The target is shikimate kinase from Propionibacteriales.

Target sequence: MGLVYLTGSSGVGKTTVGGELRRRGYLVYDVDGLARWFHNVSGVEVSMPAERDDAWFADYTYRLPVETVRRIAQEVGDGVGFVCGTVGNDGEIWELFDAVVSLSVDAGTLRRRLVGRAGAFGSSGDELERVLAWHARVDVDNAGYGAVLVDATGPVAEVADAVERIAVSC

Starting binder sequence: SEFERDLDLVLQSFARMSPERAFRKFQAYLEYWARRADDAEEVERMYAEGYRRFFDFMDRRDQ

The complexes described here are computer models, and every binding outcome is predicted from them rather than measured.

## Position 9

What happens with lysine in place of Leu9, in the binder's first helix?

The mutant ranks worse than the starting binder, which remains the working design. Leu9 rests against the target's Asp53, Asp54 and Phe57, and with lysine the binder cannot be placed reliably. The aspartates might seem to invite a positive charge, but nonpolar contact with the ring appears to matter more.

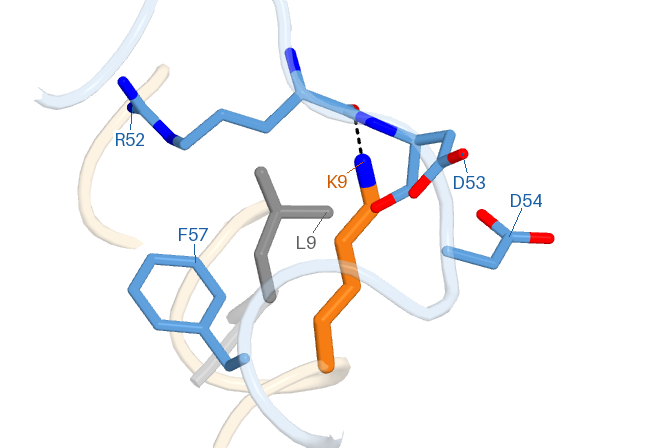
Lysine (orange) in place of Leu9 (gray), with target residues Arg52, Asp53, Asp54 and Phe57 in blue. Here and below, any dashes link polar atoms that lie close in one sampled model; a bond that most other predictions lack is treated as absent in the text.

## Position 19

How does methionine in place of Pro19, in the second helix, fare?

It ranks about the same, so the edit is not kept. Either side chain touches the target's Trp134. The binder's Glu20 also reaches that ring in the mutant, without evident benefit.

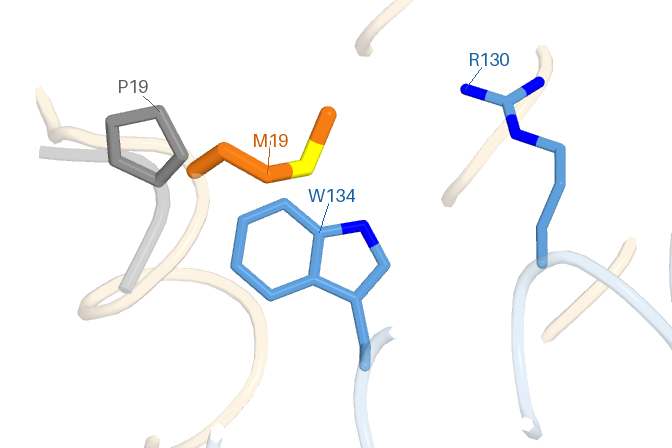
Methionine in place of Pro19, beside the target's Arg130 and Trp134.

## Positions 25 and 38

What about phenylalanine in place of Lys25 together with alanine in place of Asp38?

This is a poorer predicted binder. Lys25, in the second helix, hydrogen-bonds to the target's Thr61, while the loop residue Asp38 has no lasting contact. The mutant's placement is uncertain. Phenylalanine's side chain cannot make that bond, a plausible cause, though the edits are not tested separately.

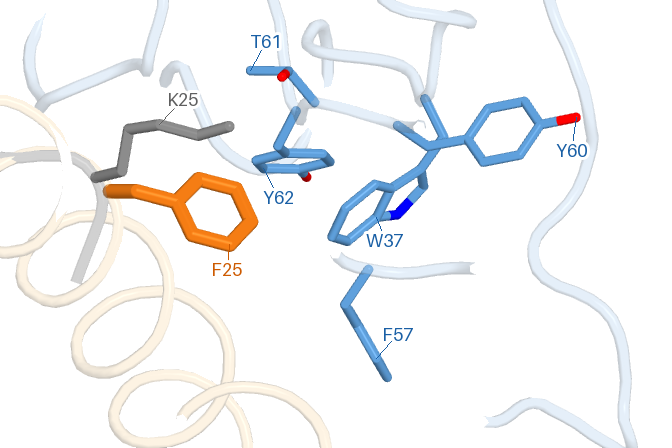
Phenylalanine in place of Lys25, near the target's Phe57, Tyr60 and Thr61.

## Positions 10 and 51

Where do alanine in place of Val10 and asparagine in place of Tyr51 leave the binder?

It ranks worse, with no dependable pose. Val10 in the first helix touches the target's Phe57. Tyr51 in the third lies against the target's Phe121 and Val131 and hydrogen-bonds to His135. Both edits remove nonpolar surface, so either could be responsible.

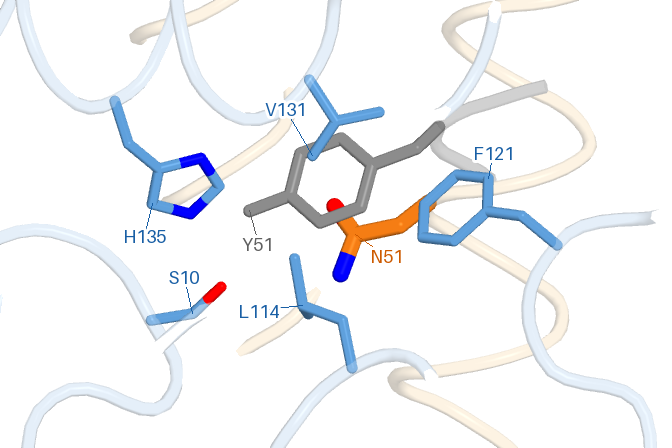
Asparagine in place of Tyr51, with the target's Phe121, Val131 and His135.

## Positions 31 and 51

What comes of methionine in place of both Glu31 and Tyr51?

The mutant ranks better and becomes the working design. In the second helix, Glu31's hydrogen bond to the target's Ser10 and salt bridge to Lys14 give way to methionine packing against Val31 and Asp32. The binder's Met51 only grazes the target's Trp134. Elsewhere, its Lys25 gains hydrogen bonds to the target backbone at Phe57 and Tyr60. These may offset the lost polar contacts, but neither edit can be credited alone.

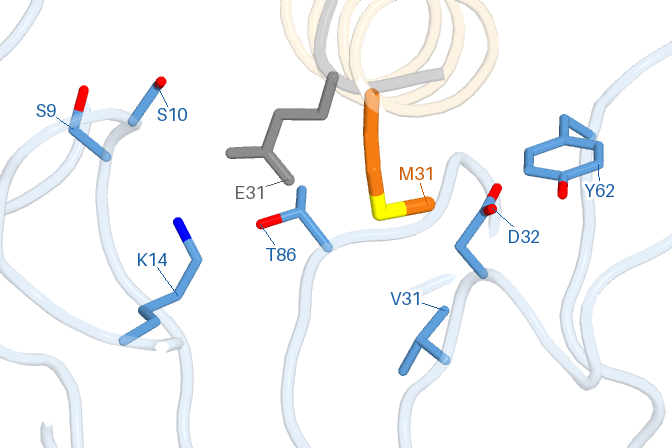
Methionine in place of Glu31, among the target's Ser10, Lys14, Val31 and Asp32.

## Position 25

How does arginine in place of Lys25 compare?

It ranks worse, and lysine stays. Arginine keeps the positive charge and the hydrogen bond to the target's Thr61, but loses the bonds to the backbone of Phe57 and Tyr60. Lysine's compact amino tip probably fits among these backbone oxygens more readily than arginine's broad, flat group.

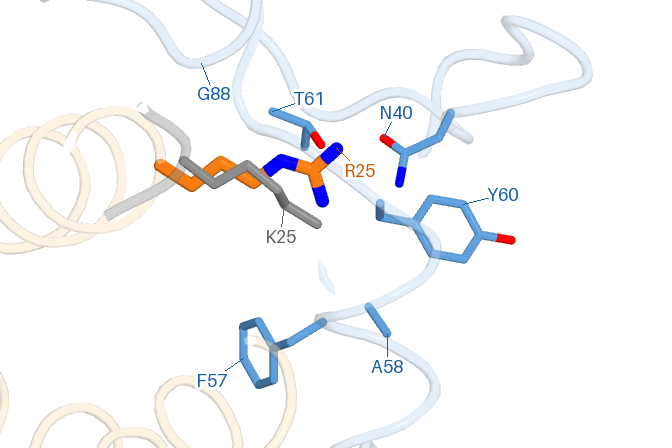
Arginine in place of Lys25, beside the target's Phe57, Tyr60 and Thr61.

## Position 29

What does glutamate in place of Tyr29, in the second helix, do?

It gives a better predicted binder and is carried forward. Tyr29 has no consistent target contact in the working design, whereas Glu29 lies against the target's Trp37. The binder's Trp33 and Met51 also pick up the target's Phe57 and Phe121, respectively. Glu29 forms no salt bridge to the target, so the gain may come from the helix settling differently without the bulky ring.

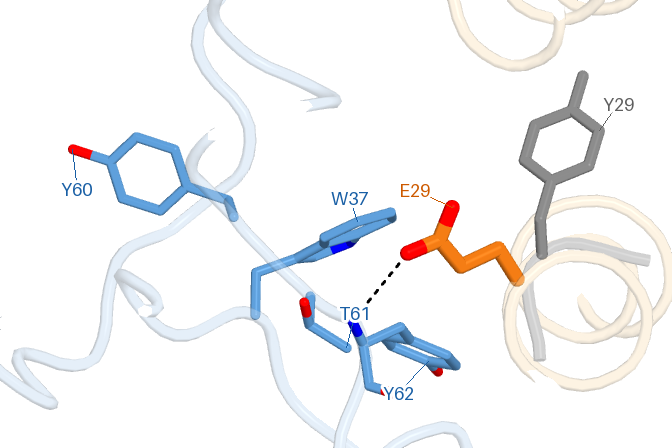
Glutamate in place of Tyr29, with the target's Trp37 and Tyr62.

## Position 25 again

And with aspartate in place of Lys25?

The mutant ranks far worse and finds no clear placement. Lysine donates hydrogen bonds to the target backbone at Phe57 and Tyr60. Aspartate is shorter and negatively charged, so it probably can neither reach nor satisfy those carbonyl oxygens.

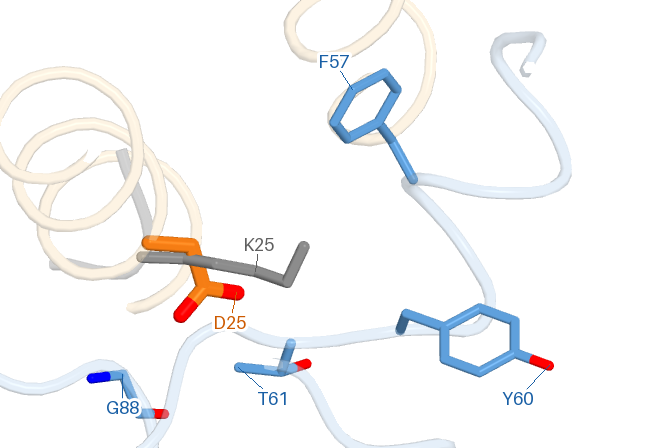
Aspartate in place of Lys25, laid onto the earlier design's pose by the target's Phe57, Tyr60 and Thr61.

## Positions 31 and 32

What follows from arginine in place of Met31 and phenylalanine in place of Tyr32?

The result is a far poorer predicted binder, with an unresolved pose. Met31 touches the target's Asp32, and the binder's Tyr32 nestles against the target's Trp37, Met48 and Tyr62. Arginine may bring an unwelcome charge near the target's Lys14, or the tyrosine hydroxyl may matter; this pair cannot distinguish the two.

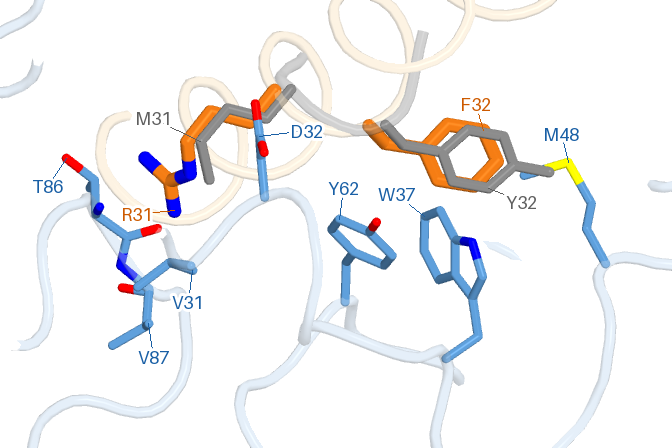
Arginine in place of Met31 and phenylalanine in place of Tyr32, overlaid on the earlier pose with the target's Asp32, Trp37, Met48 and Tyr62.

## Positions 28 and 32

Suppose isoleucine in place of Ala28 accompanies phenylalanine in place of Tyr32?

This mutant also ranks far worse and cannot be positioned with confidence. Ala28, in the second helix, sits against the target's Val87, where a branched side chain may not fit. Both mutants lacking the Tyr32 hydroxyl fare badly, which casts suspicion on that edit without isolating it.

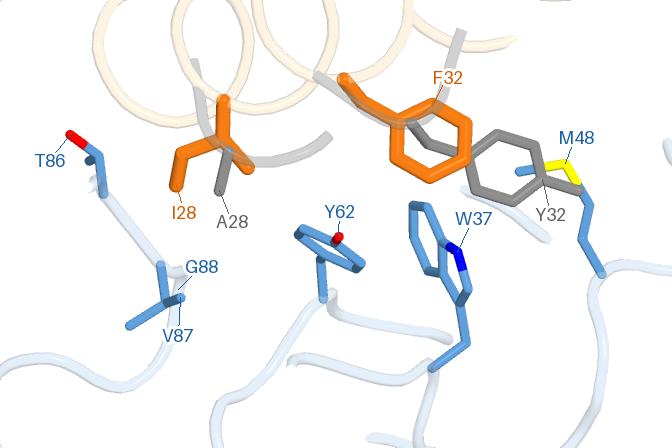
Isoleucine in place of Ala28 and phenylalanine in place of Tyr32, near the target's Trp37, Tyr62 and Val87.

## Positions 20 and 54

How does the binder respond to histidine in place of Glu20 and lysine in place of Phe54?

It ranks far worse, and no reliable complex emerges. Glu20, in the second helix, forms a salt bridge with the target's Arg137 that histidine cannot replace. Phe54, in the third, only brushes the target's Trp134, though a charge there could disturb the binder's own packing.

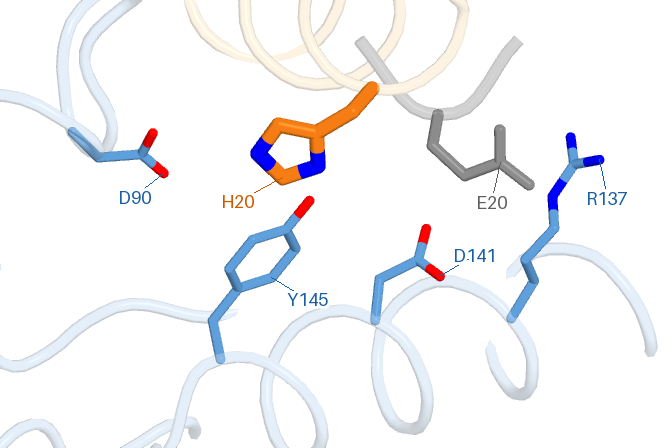
Histidine in place of Glu20, with the target's Arg137 and Asp141.

## Positions 23 and 25

What is the effect of histidine in place of Phe23 with arginine in place of Lys25?

Predicted binding is far poorer, and the pose is uncertain. Phe23, in the second helix, meets the target's Trp134 and Val138, a nonpolar patch that probably suits histidine less. Arginine at position 25 has already ranked worse alone in an earlier design, so both edits may contribute.

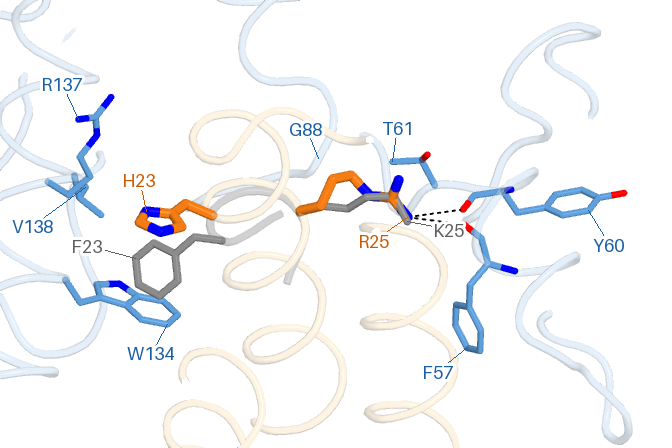
Histidine in place of Phe23 and arginine in place of Lys25, with the target's Phe57, Tyr60, Trp134 and Val138.

## Positions 32 and 35

How do methionine in place of Tyr32 and histidine in place of Arg35, both in the second helix, turn out?

The mutant ranks far worse. Met32 still touches the target's Trp37 and Tyr62 but misses Met48. His35 touches the target's Asp32 without arginine's hydrogen bond to its backbone. The binder also shifts, and its Glu20 loses the salt bridge to the target's Arg137, suggesting that the original pair helps set the overall pose.

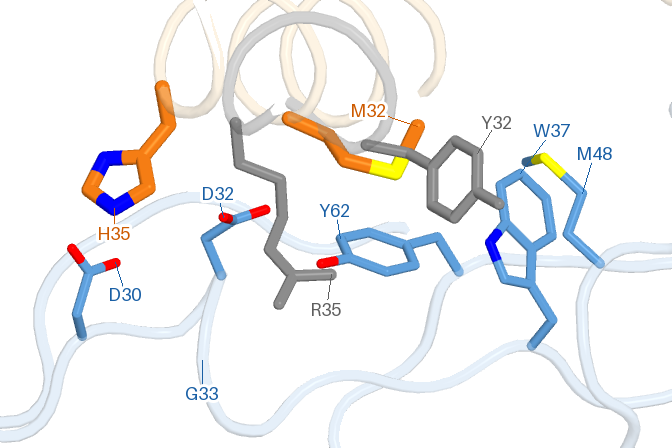
Methionine in place of Tyr32 and histidine in place of Arg35, beside the target's Asp32, Trp37, Met48 and Tyr62.

## Position 13

What does valine in place of Ser13, in the first helix, bring?

It makes a far poorer predicted binder, without a trustworthy pose. Serine lies close against the target's Phe57 and Ala58. Valine is bulkier and branches next to the backbone, so crowding is a likely explanation.

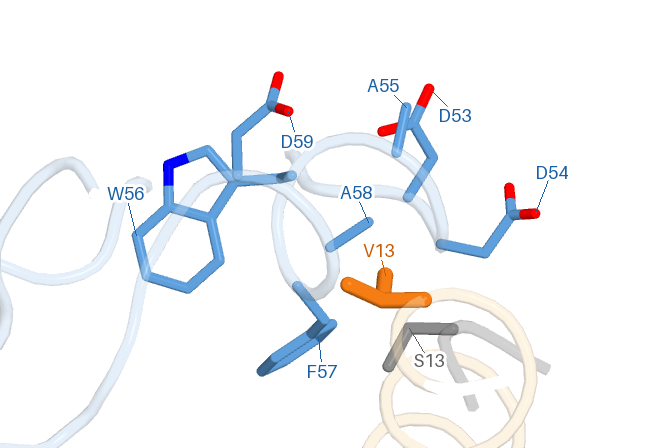
Valine in place of Ser13, superimposed on the earlier pose near the target's Asp54, Phe57 and Ala58.

## Positions 6 and 20

What if the binder has valine in place of Asp6 and lysine in place of Glu20?

It ranks far worse, and its position becomes unclear. Asp6, in the first helix, pairs with the target's Arg52 and touches Phe57, while Glu20 pairs with the target's Arg137. Neither replacement can keep its salt bridge, and lysine may add repulsion.

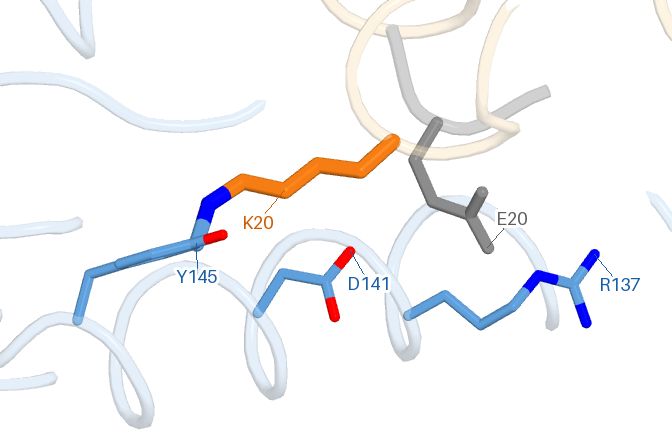
Lysine in place of Glu20, near the target's Arg137, Asp141 and Tyr145.

## Positions 23 and 55

Where does a mutant with valine in place of Phe23 and tyrosine in place of Phe55 rank?

It ranks far worse, with no convincing placement. Both phenylalanines contact the target's Trp134, and from the third helix Phe55 also meets the target's Phe121, Arg130 and Val131. Valine removes a ring and tyrosine adds a polar hydroxyl; either might spoil this largely nonpolar fit.

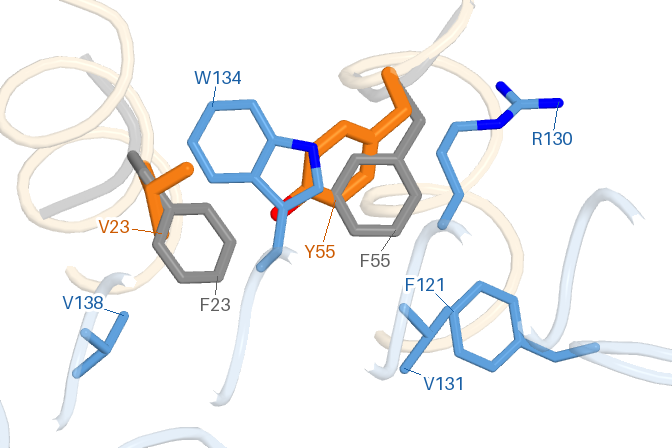
Valine in place of Phe23 and tyrosine in place of Phe55, laid onto the earlier pose with the target's Phe121, Val131, Trp134 and Val138.

## Positions 13 and 25

How about alanine in place of Ser13 with proline in place of Lys25?

This is a far poorer predicted binder, and its pose is in doubt. Alanine merely removes a hydroxyl beside the target's Phe57 and Ala58. Proline seems the likelier cause, since it tends to break helices and cannot make lysine's bonds to the target backbone, but the effects are not separated.

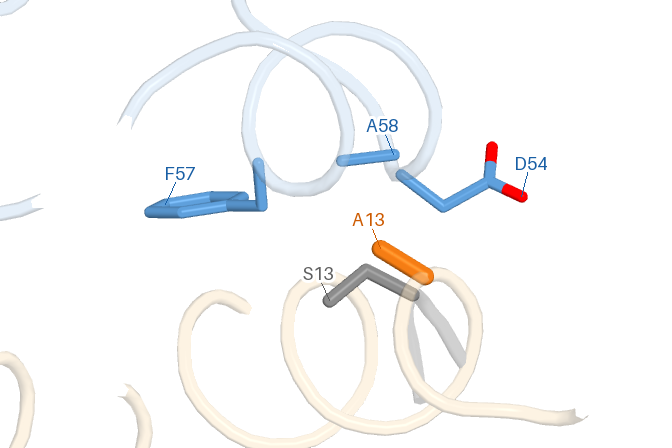
Alanine in place of Ser13, overlaid on the earlier pose by the target's Asp54, Phe57 and Ala58.

## Positions 10 and 31

What results from leucine in place of Val10 and glutamate in place of Met31?

The mutant ranks far better, and both edits enter the working design. Leucine touches the target's Phe57, as valine does. The restored Glu31 exchanges contact with the target's Asp32 for a hydrogen bond to Ser10 and a salt bridge to Lys14, while the binder's Phe26 gains contact with the target's Trp134. The recovered polar bonds are a plausible source of the gain, though this mutant alone cannot show it.

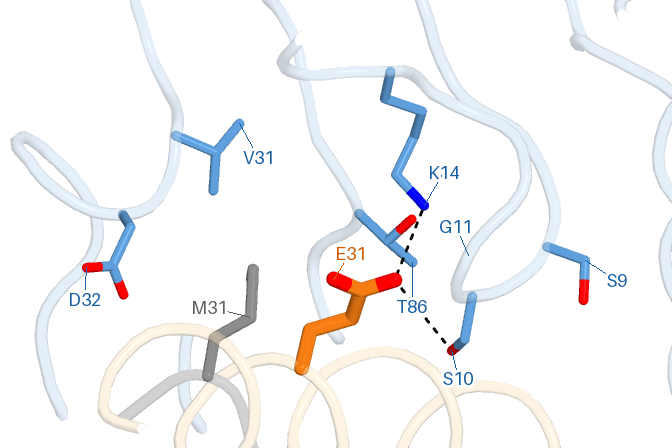
Glutamate in place of Met31, among the target's Ser10, Lys14 and Asp32.

## Position 10

What happens with valine in place of Leu10?

The mutant ranks better and is kept. Both side chains touch the target's Phe57, but with valine the binder's Ser13, Lys25 and Leu30 gain packing against the target's Asp54, Thr61 and Trp134, respectively. Other contacts are lost, so a closer fit is only a tentative explanation. With valine restored, glutamate at position 31 is the sole difference from the Met31 working design, which credits it with the large gain.

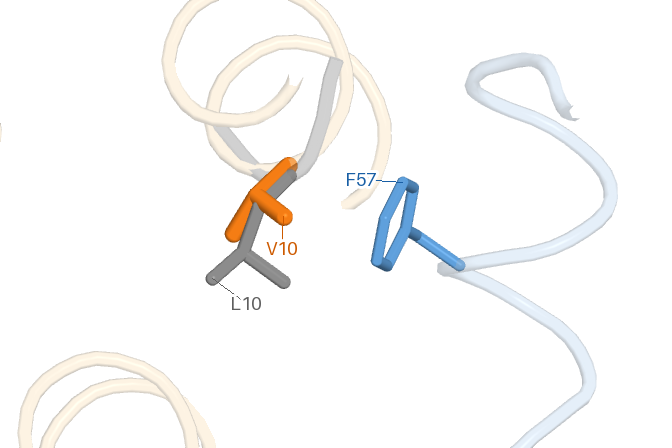
Valine in place of Leu10, against the target's Phe57.

## The resulting design

Which design ranks best overall?

The last mutant does, and it is a far better predicted binder than the start, with a confidently modelled interface. It differs only by glutamate in place of Tyr29 and methionine in place of Tyr51. The first edit helps when tried alone; the second is never isolated.

Final binder sequence: SEFERDLDLVLQSFARMSPERAFRKFQAELEYWARRADDAEEVERMYAEGMRRFFDFMDRRDQ

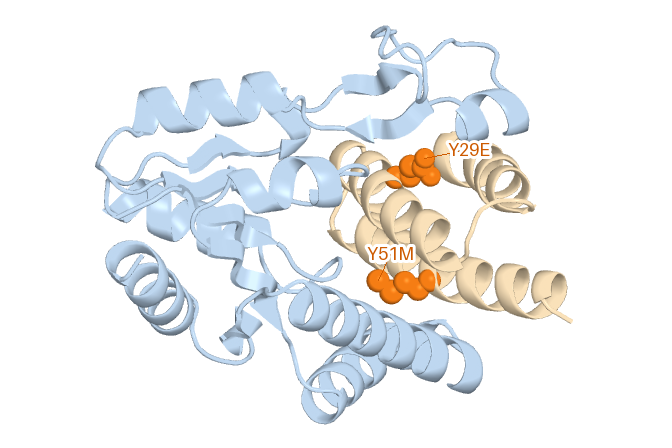
The final complex, with the target pale blue, the binder pale orange and the binder's changed side chains, Glu29 and Met51, as orange spheres.

## What the target wants

What should a binder offer this surface?

Along the second helix, the predictions favor glutamate at position 31 for the target's Ser10 and Lys14, lysine at 25 for the backbone of Phe57 and Tyr60, and glutamate over tyrosine at 29, beside Trp37. Around the target's Phe57 they favor a closely sized set: leucine at 9, valine at 10 and a small serine at 13.

Less directly, paired edits support keeping the binder's Phe23 and Phe55, which join Met51 around the target's Trp134, and its Tyr32, which meets the target's Trp37, Met48 and Tyr62. The same caution applies to a small residue at 28, arginine at 35 facing the target's Asp30, and aspartate at 6 facing its Arg52.

The predictions disfavor lysine at 9, branched bulk at 13 and every replacement tried for Lys25. Even arginine ranks worse there, suggesting that side-chain shape and reach matter as well as charge.